# Nanobody mutations against a DUF892 family protein

The target was a DUF892 family protein from Rhodobacterales.

Target sequence: MMRIDTLEDLYLEQLKDIYSANEQALDITKKMTDAASDADLGNALQAGAGSIRGGLAALEQMAQRHDEHLGGALCKGMKGLAIEAHAQALAQPFGDPATKDAMIITQFQHLAHYAIAGYGCLIAFADRLELDDDLASLKDCLDAAYVTDRTMTQLATGRRSNDART

Starting nanobody, numbered sequentially along its chain: QVQLQESGGGLVQPGGSLRLSCAASGSTSSILFMGWYRQVPGKERELVATIFNSGSTAFADSARGRFTISRGNAKNTVYLQMNNLKPEDTAVYYCWSLSDRGRVTETWGQGTQVTVSS

This is the structural model for those sequences.
């Protein structure tokens, strides 16, 4: 276990942790995209995967600037969220596709908020460490995560409007 | 809507260079990320390089050190400079953007073929 003595040590450890989290989130997001029935939800999940891929590339570039290699301890928090998403959105039998889509949205928003919190912490550390290049990249990633999350909220509320007349 | 127009593909010998261009039009102020993906037939599209709204850039391992990505002065055109090209770089290259148009939205260009062959 690596010793954490400084804010820079904490920053680098958390950078690696959020990279692992994003790898796991990307994997389960691709599976949820395949499982989605609503075309608008499927498109939003694909765009969300694109946002996650951009974040992974940014974190790799940051790690290289710090002579760090990504890899090491698996992010246990995201492991739990990915297991939950698989169990509840993919393995669970549903009575109709719209209910399954609602569960997919629920599980994806858990993943998105984990990333929002992670980027927020890294931003706070990067700011205090005066790492301006990292800070700019992290803010870009956070902004995309927020837009993705808000899209899911819009889809969750708009779905009822689409089915209001039967 | 954002529209993406690609250019610059072609045939080149190993060790050669190409520059790809992507011009964005429409609601370009809504763009969060722009970049390039590539696709070999029968495989998924893979990210090659991205440029963020801040100007920060990132690259896949296969591209790092050989490719650069840059943005034109008006921020609506993105360039991918590809140097020291190898046969494994042969693919269709797609310009890609992520934007906030009320919803998170992907946009793809039509693709441009890059072929690296002696």
């Amino acid at each position: 276990m690596m010793r954490i003595d400084t804010l820079e040590d904490l920053y680098l450890e958390q950078l690696k942790d959020i990279y692992s989290a994003n790898e796991q989130a990307l994997d389960i997001t691709k599976k949820m995209t395949d499982a989605a029935s609503d075309a608008d939800l499927g498109n939003a999940l694909q765009a969300g995967a694109g946002s996650i891929r951009g974040g992974l590339a940014a974190l790799e570039q940051m790690a290289q600037r710090h002579d760090e290699h990504l890899g090491g301890a698996l992010c246990k928090g995201m492991k739990g969220l990915a297991i939950e998403a698989h169990a509840q959105a993919l393995a669970q039998p549903f009575g109709d596709p719209a209910t399954k889509d609602a569960m997919i949205i629920t599980q994806f928003q858990h993943l998105a908020h984990y990333a929002i919190a992670g980027y927020g912490c890294l931003i706070a550390f990067a700011d205090r460490l005066e790492l301006d290049d990292d800070l700019a990249s992290l803010k870009d990633c956070l902004d995309a995560a927020y837009v993705t999350d808000r899209t899911m909220t819009q889809l969750a509320t708009g779905r009822r409007s689409n089915d209001a007349r039967t | 809507q954002v529209q993406l127009q690609e250019s610059g593909g072609g045939l080149v010998q190993p060790g050669g260079s190409l520059r790809l261009s992507c011009a964005a039009s429409g609601s370009t102020s809504s763009i969060l990320f722009m970049g390039w993906y590539r696709q070999v037939p029968g495989k998924e599209r893979e990210l090659v390089a991205t440029i963020f709204n801040s100007g920060s850039t990132a690259f896949a391992d296969s591209a790092r050190g050989r490719f650069t990505i840059s943005r034109g002065n008006a921020k609506n055109t993105v360039y991918l400079q590809m140097n020291n090209l190898k046969p494994e770089d042969t693919a269709v290259y797609y310009c890609w953007s992520l934007s906030d148009r009320g919803r998170v939205t992907e946009t793809w260009g039509q693709g441009t073929q890059v072929t690296v062959s002696s």

All structures here were modeled, and every effect on binding is a prediction drawn from them, not a measurement.

## Round 1: R103I

R103I, in the nanobody's CDR3, scored far below the starting sequence in the prediction. Arginine had formed a salt bridge with target D40 and packed against target T151. Isoleucine kept the packing but had no charge to offer D40, and binder S54 also lost its backbone hydrogen bond to target D140. Nonpolar contact alone was apparently insufficient here, and R103 stayed.

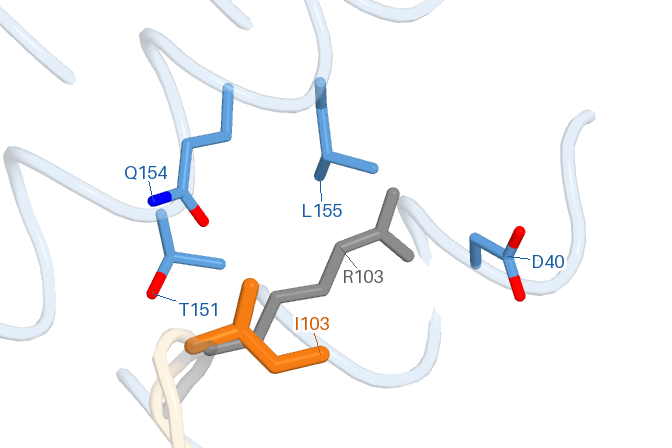
R103I near target D40, T151, Q154 and L155, with the old side chain in gray, the new one in orange and target residues in blue. Only one of the repeated predictions is pictured each time, with dashes for its possible hydrogen bonds; a bond that most other predictions lack is treated as absent in the text.

## Round 2: S54Y

Computed binding went down sharply with S54Y in CDR2. Serine had hydrogen-bonded to target D140 through both its backbone and its side chain, whereas the tyrosine variant could not be docked with confidence. Tyrosine also carries a hydroxyl, but at the end of a bulky ring, probably too far out to preserve this close pairing.

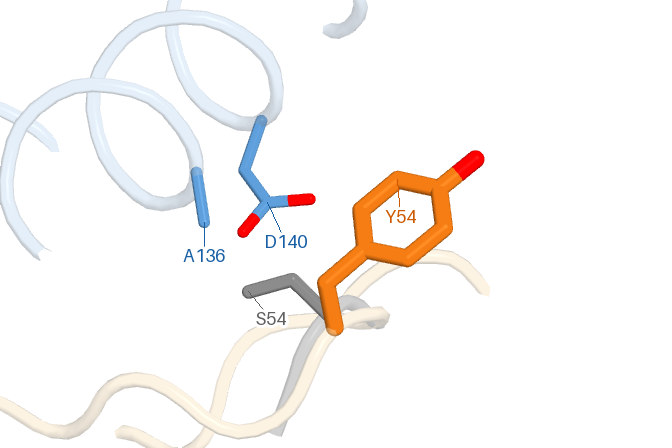
S54Y laid onto the parent's pose, beside target A136 and D140.

## Round 3: S56N

S56N, also in CDR2, came out behind in the prediction. Serine had hydrogen-bonded to target S137. Asparagine retained that bond and added another to the backbone of target D133, so the contacts did not explain the decline. An additional hydrogen bond need not be a net gain, because polar groups must give up water to form it.

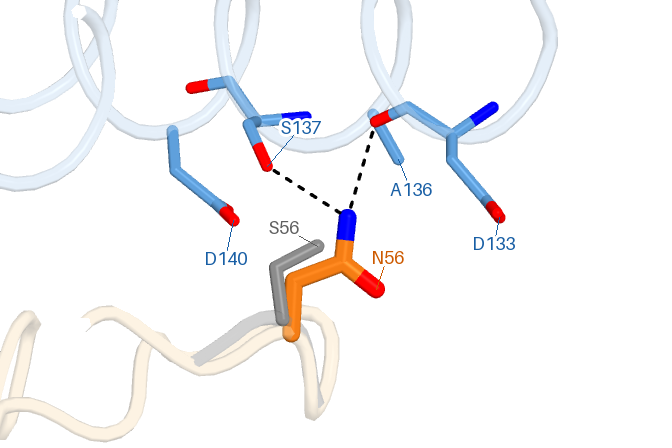
S56N with target D133, A136, S137 and D140.

## Round 4: R101L

The CDR3 mutation R101L outperformed the starting sequence in silico. Neither arginine nor leucine touched the target consistently, and elsewhere binder F33 lost its packing against target D140. The contacts offered no reason for the gain, although an indirect effect on loop shape or charge was possible. The R101L variant became the parent sequence.

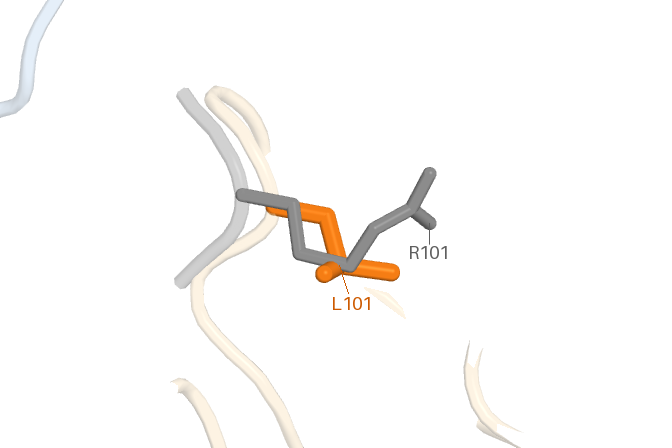
R101L, with no target residue near enough to be drawn.

## Round 5: T105F

The predicted effect of T105F in CDR3 was strongly negative. Threonine had only grazed target A47, yet phenylalanine left the complex without a reliable pose. The large ring may have crowded the interface or disturbed its contact-making neighbors, binder V104 and E106. A position with little direct contact was not necessarily free to vary.

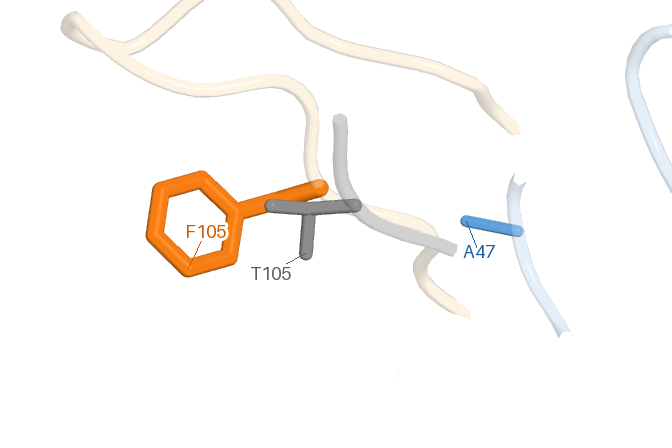
T105F superimposed on the parent's pose, near target A47.

## Round 6: F52T

F52T in CDR2 left computed binding essentially unchanged. Phenylalanine had rested against target G54, A58 and D140. The smaller threonine touched only D140 but also hydrogen-bonded to it.

Binder F33 traded contact with target S51 for D140, binder S54 lost its backbone bond to D140, and binder S56 lost its bond to target S137. The new polar contact may have offset these losses. With no net gain, the parent sequence kept F52.

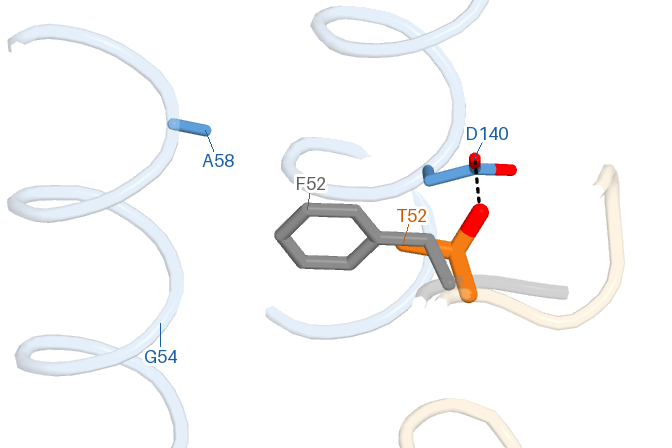
F52T with target G54, A58 and D140.

## Round 7: E106D

Shortening a CDR3 side chain with E106D put the design far behind the parent sequence in the prediction. Glutamate had packed against target A47, while aspartate instead formed a salt bridge with target K31. Binder L32 lost contact with target A144, and binder F33 with target S51 and G54. This suggested that the nanobody had shifted, gaining a charge pair at the expense of CDR1 packing.

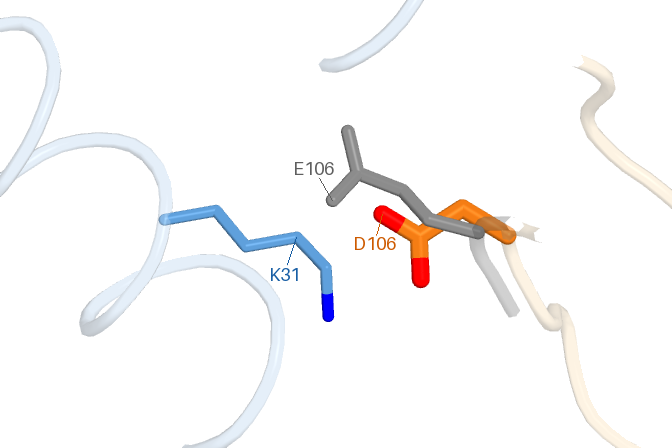
E106D and target K31, with the parent binder laid onto the new pose.

## Round 8: S56P

S56P underperformed the parent sequence by a wide margin in silico. Serine had both packed against and hydrogen-bonded to target S137, whereas proline only packed against target A136. Binder F33 also exchanged target S51 for D140. Proline lacks a hydroxyl and restricts the backbone. Since asparagine had kept the hydrogen bond and still fallen behind, serine's compact shape probably mattered along with its polarity.

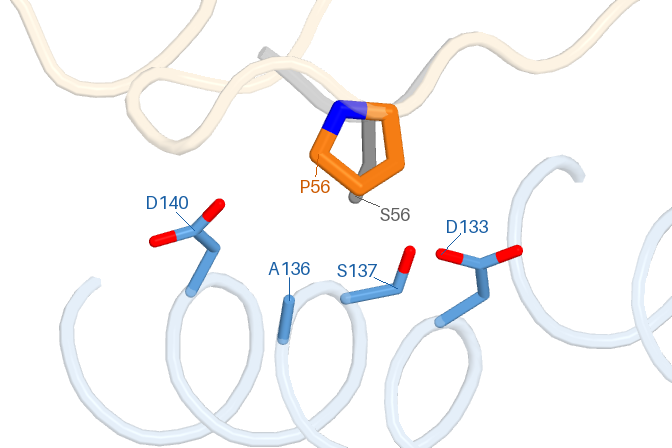
S56P beside target D133, A136, S137 and D140.

## Round 9: V104I

V104I in CDR3 scored about level with the parent sequence in the prediction. Both residues packed against target A47, V147, T148 and T151 and made a backbone hydrogen bond to T151. This patch, rich in methyl groups, seemed to suit either branched hydrophobic side chain. The extra carbon brought no evident benefit, so valine remained.

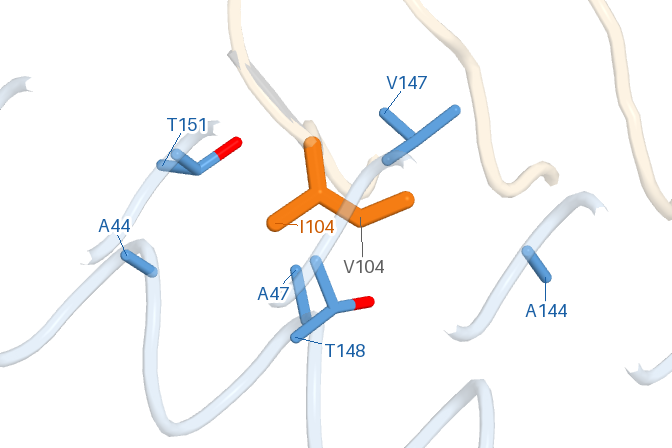
V104I among target A44, A47, A144, V147, T148 and T151.

## Round 10: L98H

With L98H in CDR3, computed binding fell steeply. Leucine had lain against target A47 and S51, but the histidine variant yielded no trustworthy binding arrangement. A flat, rigid ring with polar atoms was probably a poor substitute for an aliphatic side chain against these small residues.

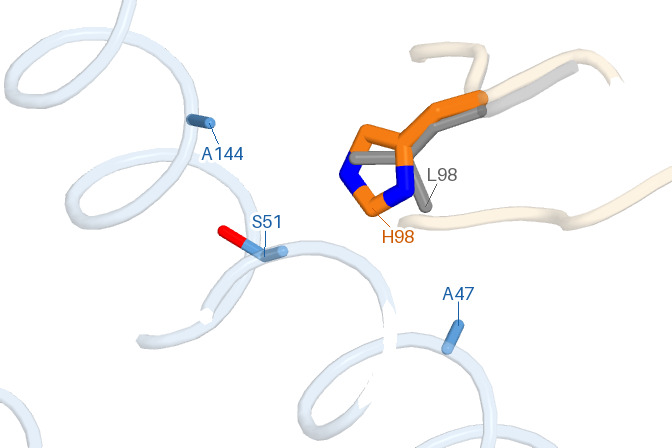
L98H near target A47, S51 and A144.

## Round 11: E106Y

E106Y had a large negative predicted effect. Glutamate's contact with target A47 gave way to a model too uncertain for new contacts to be assigned. Aspartate had preserved the charge and tyrosine supplied more surface, yet both fared badly. The position may have depended on glutamate's particular combination of reach and flexibility.

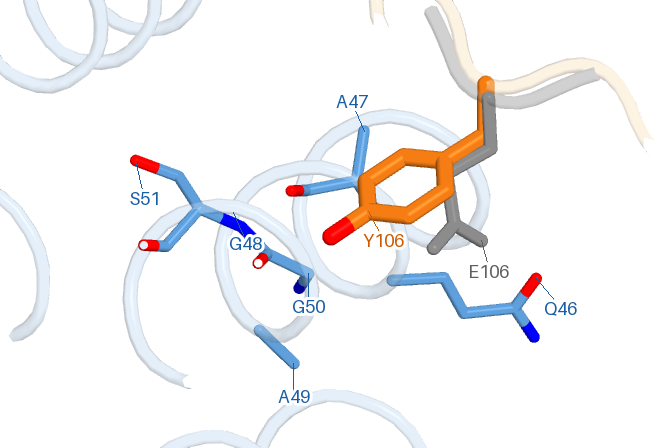
E106Y placed on the parent's pose, alongside target residues Q46 through S51.

## Round 12: L98Y

L98Y scored far below the parent sequence in silico. Where leucine had fitted against target A47 and S51, tyrosine produced no dependable pose. Together with the histidine result, this suggested that polar aromatic rings matched this spot less well than a branched aliphatic group.

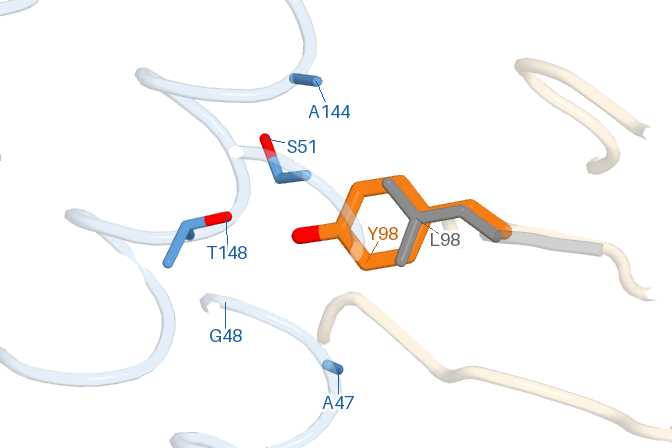
L98Y overlaid on the parent's pose, with target A47, G48, S51, A144 and T148.

## Round 13: L32I

The CDR1 mutation L32I came out far behind in the prediction. Isoleucine touched target A144 and V147, just as leucine had. Binder F33 gained contact with target D140 and binder S54 with target A136, while binder F52 lost target G54. These modest changes did not account for so large a drop, though branching closer to the backbone may have altered how the loop sat.

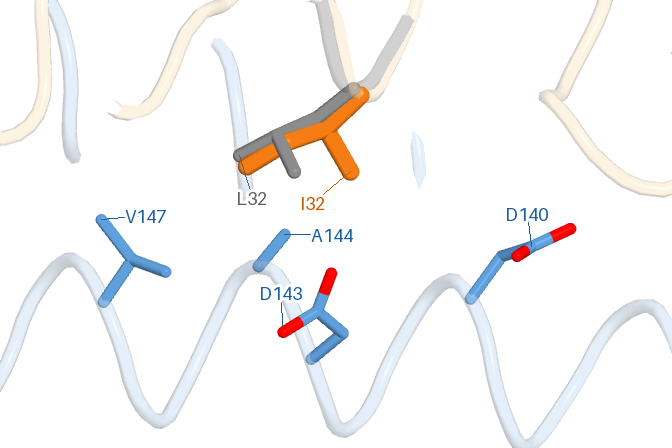
L32I with target D140, D143, A144 and V147.

## Round 14: L32F

Computed binding also went down with L32F, though less severely. Phenylalanine kept leucine's contacts with target A144 and V147 and extended to target D143. Binder F33 swapped target S51 for D140, and binder S54 picked up target A136. Both replacements at position 32 had thus rearranged neighboring contacts, suggesting that leucine's shape mattered beyond its hydrophobicity.

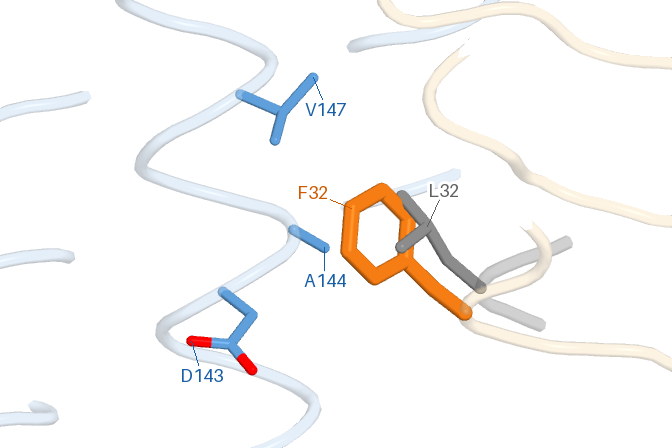
L32F against target D143, A144 and V147.

## Round 15: F33P

F33P in CDR1 underperformed heavily in silico. Phenylalanine had covered target S51, G54 and A144, and with proline the nanobody could no longer be placed reliably. Such small target residues leave room for a broad ring to approach the helices. Proline probably could not fill that space, and it may also have distorted the binder's backbone.

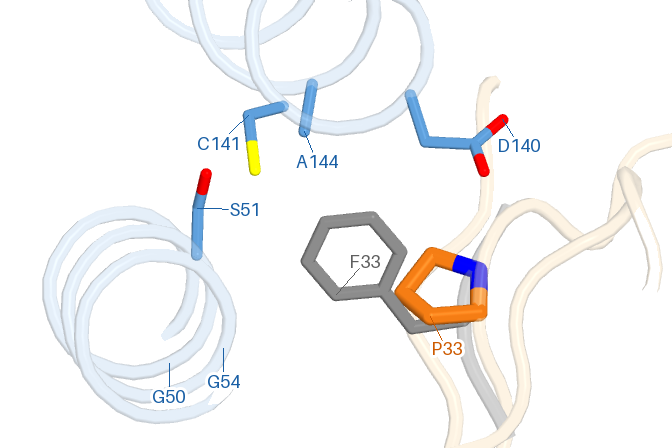
F33P facing target G50, S51, G54, D140, C141 and A144.

## Round 16: S54M

For S54M, the predicted effect was strongly negative. Serine's hydrogen bonds to target D140 disappeared, and methionine made no lasting contact. Other losses were widespread: binder F33 and V104 no longer touched target S51 and V147, respectively, and framework R64 lost its salt bridge to target E60. Read alongside S54Y, this pointed to a small hydrogen-bond donor at position 54 helping to hold the whole pose.

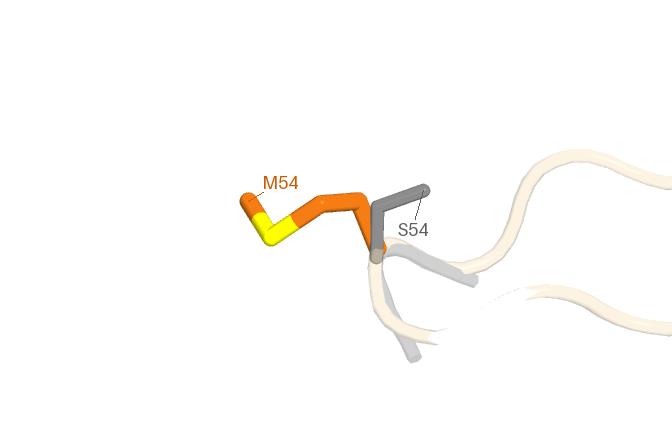
S54M with the parent binder laid onto the new pose and no target residue close enough to draw.

## Round 17: F33W

F33W scored above the parent sequence in the prediction. Tryptophan packed against the same target residues as phenylalanine, namely S51, G54 and A144. Elsewhere, binder R64 gained a hydrogen bond to target Q61, while binder L32 lost contact with A144. The larger ring plausibly filled the space over these small residues more completely, consistent with the decline seen for proline. R101L/F33W became the parent sequence.

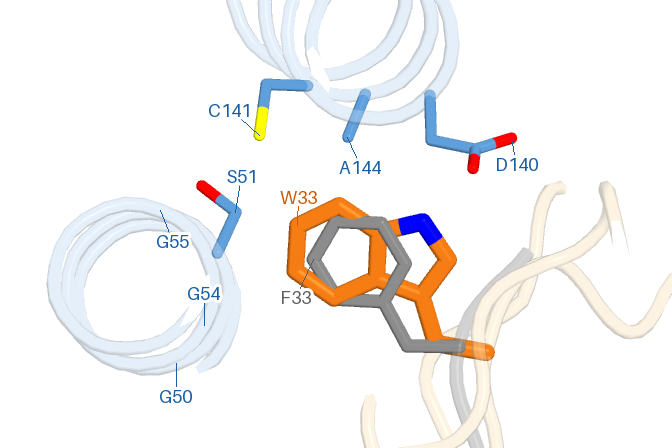
F33W with target G50, S51, G54, G55, D140, C141 and A144.

## Round 18: L98Y with W33 present

Tested on the new parent sequence, L98Y again sent computed binding far down. This time a pose could be assigned. Tyrosine retained leucine's contacts with target A47 and S51, packed against target A144, and hydrogen-bonded to the A144 backbone and to target T148.

However, binder R64 lost its packing against target Q64, and binder E106 its contact with target Q46. As with the earlier rings at position 98, poor accommodation may have been the cause, here outweighing the added contacts. L98 stayed.

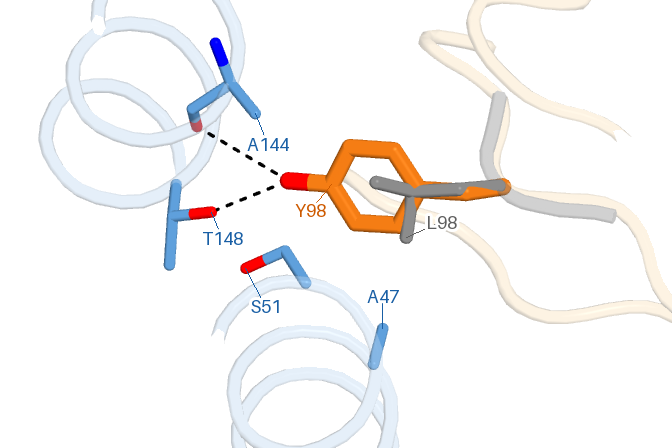
L98Y among target A47, S51, A144 and T148.

## The final design

The best design overall carried R101L/F33W. It came out far ahead of the starting nanobody in the prediction, and its interface was modeled with confidence.

Final sequence: QVQLQESGGGLVQPGGSLRLSCAASGSTSSILWMGWYRQVPGKERELVATIFNSGSTAFADSARGRFTISRGNAKNTVYLQMNNLKPEDTAVYYCWSLSDLGRVTETWGQGTQVTVSS

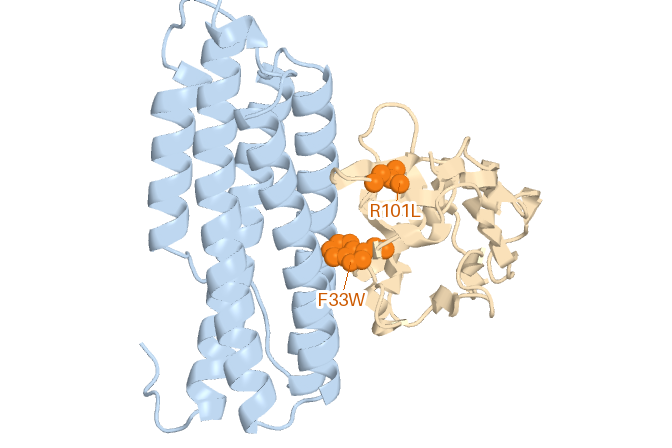
The final complex, with the target in pale blue, the binder in pale orange and the side chains that differ from the start as orange spheres.

## What this target wants from a binder

The predictions favored close shape matching against a helical surface rich in small residues. A large aromatic at binder position 33, preferably tryptophan, covered target S51, G54 and A144. Leucine was preferred at 98, against target A47 and S51, and also at 32. Valine or isoleucine suited position 104, over target A47, V147, T148 and T151, while position 52 accepted phenylalanine or threonine.

Among the polar positions, the models favored serine at 54 for hydrogen bonding to target D140, serine at 56, arginine at 103 opposite target D40, and glutamate at 106 beside target Q46 and A47. The final model also held salt bridges from binder E44, R64 and D100 to target K30, E60 and R150, respectively, though these positions were never mutated. Leucine was favored over arginine at 101 despite making no steady contact.

The predictions argued against bulky side chains at 54, the aromatic replacements tried at 32, 98, 105 and 106, proline at 33 or 56, and removal of the charge at 103. Even conservative changes such as L32I and E106D were costly in the models, and extra contacts were no guarantee of better predicted binding.